User: The target is a carboxymuconolactone decarboxylase family protein from Halobacteriales: MARVPYLDGDDVPEEYGAVFERSRSGATHLFGALANDPPVLDAFVSFARVLWAECGLDEAERELVVLTVARQTHADYEWHQHVPLALDAGLSEADIRLVREGRYDDLDPRREALAGYAAAVSAATVDDALYRALAERVDDRTVVGVTMLAATYTGLARFLDALAIGPEESFVGWGLDRLGGDDDPADDPAPGDIPK

The starting nanobody, numbered sequentially along its chain, is: QVQLVESGGGMVQPGGSLRLSCAASGFNVRYSNVSWVRRAPGKGPEWVSSIRGDGGTTSYADSVEGRFTISRDNAKNTLYLQMNSLKPEDTALYYCARLRDNEWEPRTYWGQGTQVTVSS

This is the structural model for those sequences.
């Protein structure tokens, strides 16, 4: 059981409720826990939105970094949340299995560089060779973006663990077993929610 | 990057049938939550049908259930809407839409739509 309550938009001052209205899957346990400190939730979501949009990676590459950090930190919450997002973004089942096993050298060279670097950011073991492998494939803006993304998801993994934040009750586990097993699908996004 | 292209619209008499297609690129329909949405003249968007990313729980608006069938061909990365027993009320611009529900920036991607006109 989580060490803080999961709050929603009705529980926070009005000026901090907007983040709950934009979520299509409803409030996650992560947002609910952060909502115990509404200014921190607001600032963190604003930061994460910019980081996600501006880190210099495409959808599949962002998910590769997130899955790599989740594996490195044993963050089962983020692993299960992001496997279906990674598949949706076009990351192959084979590459997700390689990440789960820590076999980054079997990825294509660009993905190997991203994953190897992200794992090392998470472990605080980045060296010149890992940095150079990344830096010869991406520009400085993207080096900064990958570094911040990996560091942020490492911090989120620590936050989730420290507060005993578990998956949402409707979450059934979309691990790789779903691709060849009997796992239930993740909840559908709200089908009637259409941007203007 | 992400692109959705609808086709298959046209004019049809009441009671007729059409099959709409949505060719997708930049993502895998197999693993995505994808919907058909329509806009009738002078009205806002109306959700029509969805198919979920894991092999295919489907859902339908009450107004089309029993008449429309959503499906997909994963090898072609294409979503379909089979529309039978068409009514004048089904006249609309039909879009396919991909919802990517990332916790920081949920986003819906749209095609440009294909027109369906049901008239005598």

Expert: All structures and effects on binding here are a model's predictions, not measurements.

User: What happens when the binder's Ser35, in CDR1, changes to Thr?

Expert: Ser35 has no steady contact with the target. The change is predicted to impair binding, so the start remains the running best. The variant has no reliable modelled pose, and the contacts don't explain the loss.

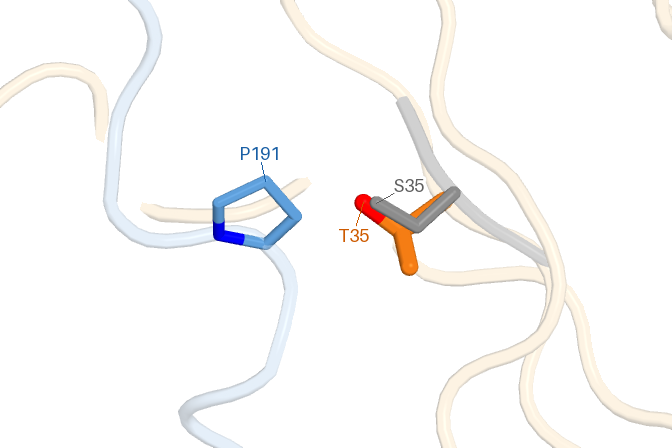
Ser35 to Thr is overlaid on the earlier pose near target Pro191, with the old side chain gray, the new one orange and the target blue. Each close-up shows one of several predicted models, with close polar atoms joined by dashes; the discussion ignores those that don't recur across predictions.

User: What about Ser32 to Arg in CDR1 with Ser50 to Asn in CDR2?

Expert: Ser32 hydrogen-bonds to target Asp88, while Ser50 grazes target Pro191. This design is predicted to bind far worse and cannot be placed with confidence. Arginine may be too bulky for the space beside Asp88 despite its complementary charge, but either change could be responsible.

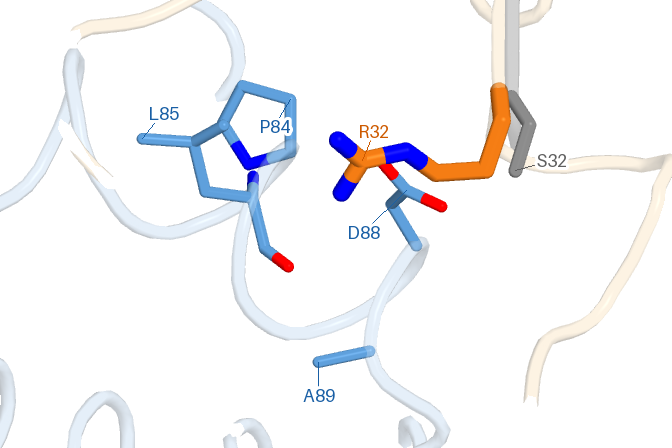
Ser32 to Arg is overlaid on the earlier pose beside target Leu85, Asp88 and Ala89.

User: How do Pro106 to Glu and Thr108 to Ile, both in CDR3, fare?

Expert: Pro106 rests against target Arg22 and Ser23, and Thr108 has no lasting target contact. The pair gives a large predicted gain and becomes the running best. Glu106 only brushes Arg22 and Ser23, while Ile108 settles against target Ile194. The binder's Glu105 gains hydrogen bonds to target Trp52 and, through its backbone, to Arg22. A new hydrophobic contact and a loop freed from proline's constraint could both contribute.

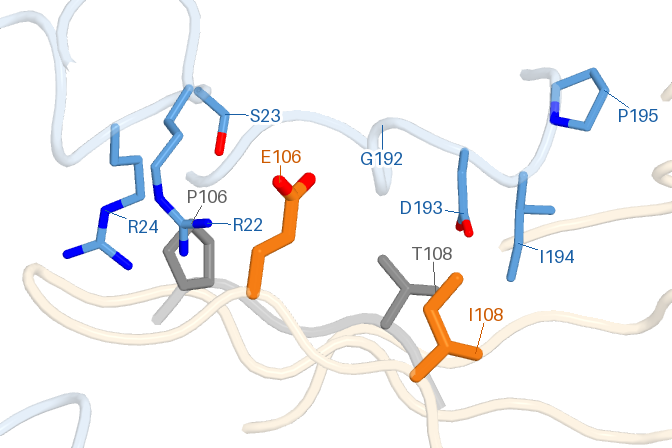
Pro106 to Glu and Thr108 to Ile are shown with target Arg22, Ser23 and Ile194.

User: With those carried forward, what do Arg98 to Lys and Leu99 to Asn do in CDR3?

Expert: Arg98 forms salt bridges with target Glu59 and Asp88; Leu99 has no regular partner on the target. The changes are computed to be highly unfavorable, and no dependable pose emerges. Lysine may not span both carboxylates as arginine's broad guanidinium does, or losing the leucine may unsettle the loop.

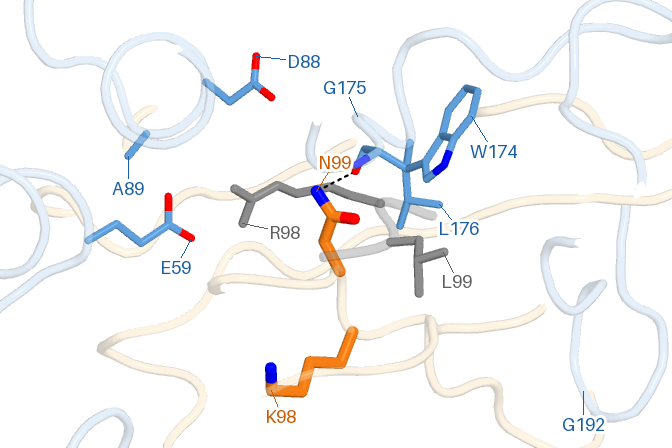
Arg98 to Lys and Leu99 to Asn appear with target Glu59, Asp88 and Trp174.

User: And Phe27 to Met in CDR1, together with Glu106 to Pro?

Expert: Both make only light contact, Phe27 with target Asp88 and Ala89, and Glu106 with target Arg22 and Ser23. The result is a large predicted loss, with the pose uncertain. Restoring proline may restrict CDR3 again, although its effect cannot be separated from the methionine's.

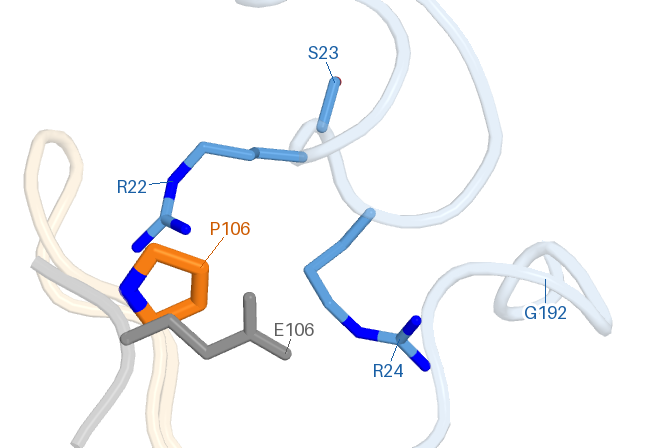
Glu106 to Pro is shown near target Arg22, Ser23 and Arg24.

User: What comes of Ser32 to Asp plus Asp101 to Tyr?

Expert: Ser32 bonds to target Asp88, and in the running best, CDR3's Asp101 hydrogen-bonds to target Ser23. The combination is predicted to impair binding severely. Without a trustworthy pose, the new contacts are unknown. Aspartate at 32 would plausibly repel Asp88, and tyrosine might crowd the target loop around Ser23.

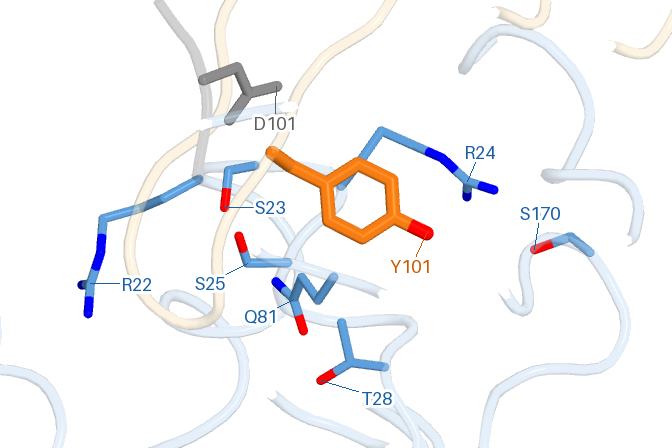
Asp101 to Tyr is drawn with target Ser23, Arg24 and Ser25.

User: What does Arg100 to Lys do on its own?

Expert: This CDR3 arginine makes salt bridges to target Glu59, Glu63 and Asp88 and a hydrogen bond to the backbone of target Leu85. The lysine design is predicted to bind worse. The binder shifts, and of those contacts Lys100 keeps only the bridge to Asp88. Charge alone seems insufficient, probably because arginine can donate hydrogen bonds across a wider span.

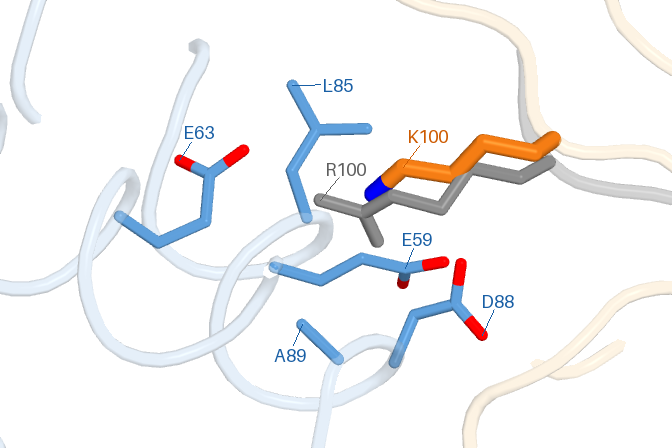
Arg100 to Lys is shown among target Glu59, Glu63, Leu85 and Asp88.

User: How about Phe27 to Arg with Asn102 to Ile?

Expert: Phe27 skims target Asp88 and Ala89, and Asn102, in CDR3, lies against target Leu85. Together the changes bring a large predicted loss. Arg27 bridges to target Glu59 and bonds to Ala89's backbone, while Ile102 touches target Trp52 and Leu85. However, the pose moves, the binder's Arg98 loses Glu59, and its Asn28 and Tyr31 lose contacts with Asp88. Arg27 may be competing with an existing network, though the isoleucine could also be costly.

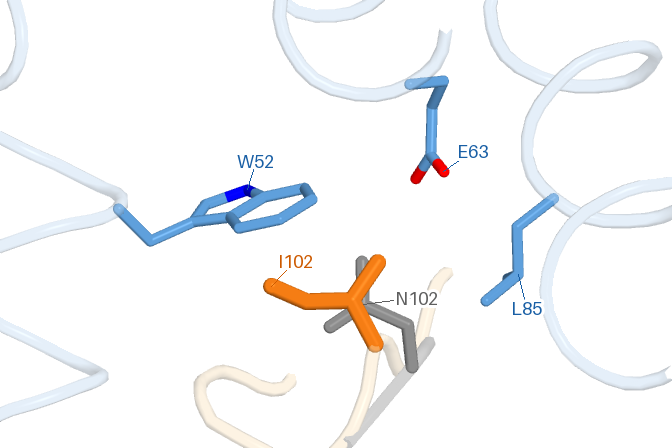
Asn102 to Ile appears beside target Trp52, Glu63 and Leu85.

User: What if CDR1 takes both Phe27 to Glu and Tyr31 to Arg?

Expert: Phe27 is at the fringe of target Asp88, whereas Tyr31 lies across target Leu87 and Asp88 and hydrogen-bonds to target Glu93. This design is predicted to bind much worse, and its placement is unresolved. Another negative charge near Asp88, the loss of the tyrosine's contacts, or both could account for that.

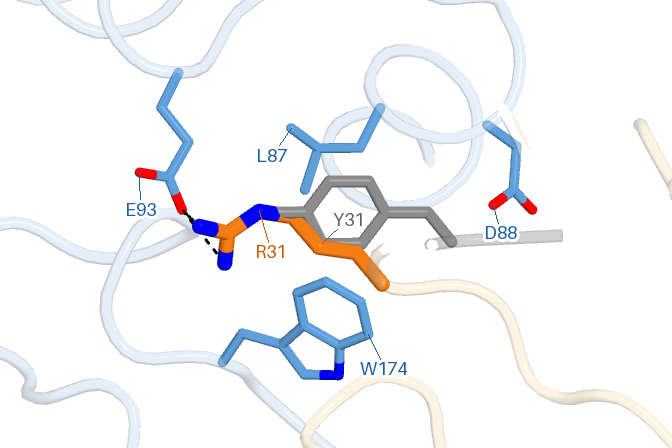
Tyr31 to Arg is shown with target Leu87, Asp88 and Glu93.

User: Also in CDR1, what is the effect of Asn33 to Val?

Expert: Asn33 just reaches target Asp188. The change is computed to be unfavorable. Val33 makes no persistent target contact, and the binder's Arg100 gains contact with target Leu85 but loses its salt bridge to Glu59. The cost may therefore be indirect, through the positioning of CDR3.

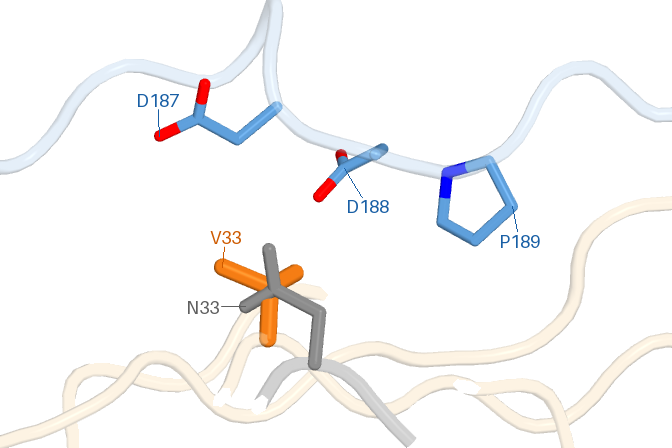
Asn33 to Val is drawn near target Asp187, Asp188 and Pro189.

User: And Asn102 to Leu alone?

Expert: Asn102 leans on target Leu85. Leucine there is predicted to impair binding greatly. It touches Leu85 and target Trp52, and its backbone bonds to target Ser25, but the binder's Glu105 loses its hydrogen bond and packing with Trp52. One possible reason is that leucine offers no polar group to replace that bond.

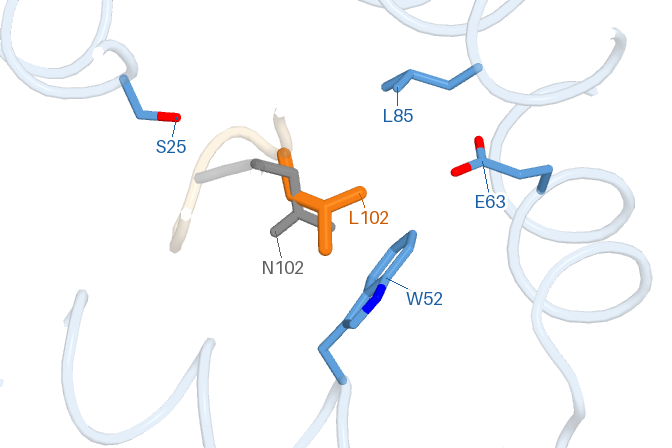
Asn102 to Leu is shown with target Ser25, Trp52 and Leu85.

User: What happens with Trp104 to Val in CDR3?

Expert: Trp104 nestles among target Phe31, Phe44, Val45, Ala48, Arg49 and Trp52, and hydrogen-bonds to Tyr153. The predicted loss is large. Valine reaches only Phe44 and Ala48, the binder repositions, and its Glu105 loses the backbone bond to target Arg22. Valine is presumably too small for this mostly hydrophobic pocket, and its side chain cannot form a hydrogen bond.

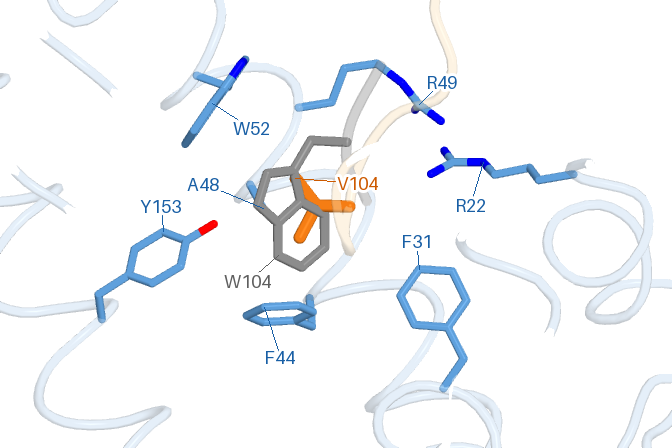
Trp104 to Val appears among target Phe31, Phe44, Ala48, Trp52 and Tyr153.

User: How does Tyr31 to Thr compare with the running best?

Expert: Tyr31 covers target Leu87 and Asp88 and bonds to Glu93. With threonine, the design is predicted to bind far worse. Thr31 still touches Leu87 and hydrogen-bonds to its backbone, but no longer contacts Asp88 or Glu93. A hydroxyl on a short side chain apparently cannot replace the ring's surface and reach.

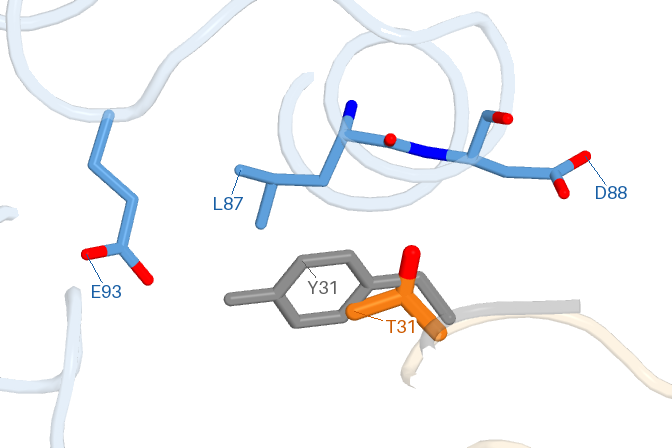
Tyr31 to Thr is shown beside target Leu87, Asp88 and Glu93.

User: What about Tyr31 to Val combined with Ile108 to Lys?

Expert: Tyr31 has those same contacts, and Ile108 sits against target Ile194. The pair is computed to be strongly unfavorable, leaving no pose reliable enough to interpret. Valine lacks both ring and hydroxyl, while lysine brings charge to a hydrophobic contact, so either might be the cause.

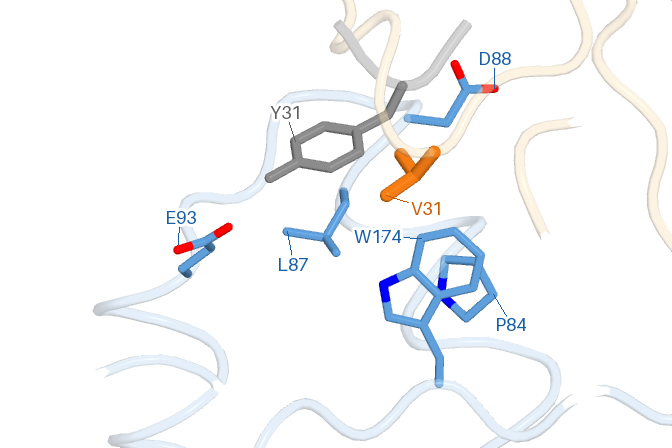
Tyr31 to Val is drawn with target Leu87, Asp88 and Glu93.

User: What does Asn102 to Asp do?

Expert: Asn102's contact is again target Leu85. This change is predicted to improve binding, and the design becomes the running best. Asp102 keeps Leu85 and both touches and hydrogen-bonds to target Trp52, which the binder's Glu105 releases. Next door, Asp101 gains hydrogen bonds to target Arg24 and Ser25. Unlike leucine or isoleucine, aspartate can accept a hydrogen bond from the tryptophan ring, which may explain the difference.

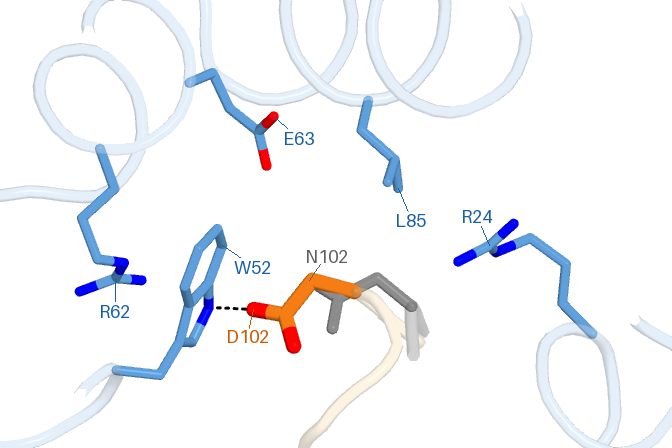
Asn102 to Asp is shown with target Arg24, Trp52 and Leu85.

User: Keeping Asp102, how does Arg98 to Val fare?

Expert: Arg98 still pairs with target Glu59 and Asp88. Replacing it causes a large predicted loss. Val98 has no stable target contact, the pose shifts, and the binder's Arg100 loses its bridge to target Glu63 and its bond to Leu85's backbone. Arg98 probably both engages the acidic patch and helps hold Arg100 in place.

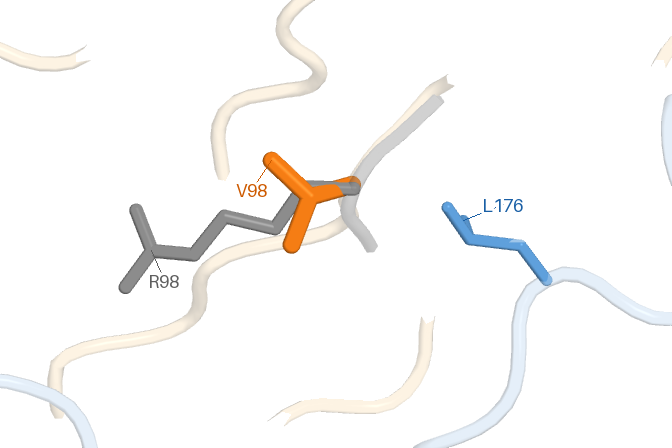
Arg98 to Val is shown near target Leu176, with the old binder overlaid on the new pose.

User: Which design is best overall?

Expert: The one carrying Asn102 to Asp, Pro106 to Glu and Thr108 to Ile. It is predicted to bind far better than the start, with a confidently modelled interface. Its sequence is: QVQLVESGGGMVQPGGSLRLSCAASGFNVRYSNVSWVRRAPGKGPEWVSSIRGDGGTTSYADSVEGRFTISRDNAKNTLYLQMNSLKPEDTALYYCARLRDDEWEERIYWGQGTQVTVSS

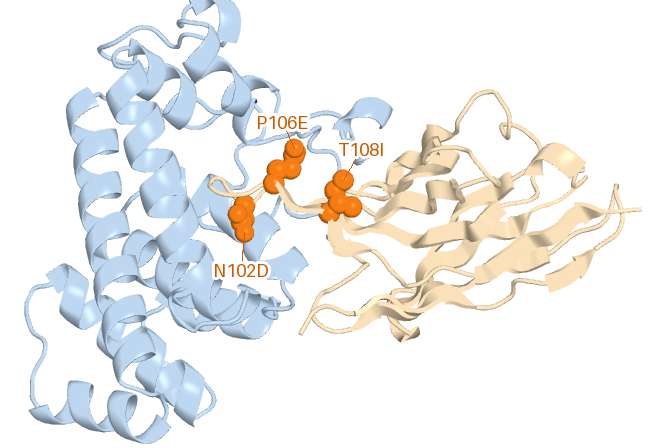
The whole final complex shows the target in pale blue, the binder in pale orange and the side chains that differ from the start as orange spheres.

User: What does this target want from a binder?

Expert: The predictions favor arginines at binder positions 98 and 100, facing the target's acidic patch of Glu59, Glu63 and Asp88. They also favor large aromatics that can hydrogen-bond: Trp104 in the pocket by target Phe44 and Tyr153, and Tyr31 reaching across target Leu87 to Glu93. At 102, a short hydrogen-bond acceptor, aspartate, does best beside target Trp52. Glu106 and Ile108 are favored as a pair, and a small polar Ser32 looks worth keeping, though none of these is assessed alone.

They disfavor shrinking the side chains at 31, 98 or 104, substituting lysine at 100, and placing leucine at 102. Even positions with little target contact call for care, since Val33 and Thr35 are both predicted losses. Added contacts appear useful only when the surrounding salt bridges and hydrogen bonds are kept or replaced.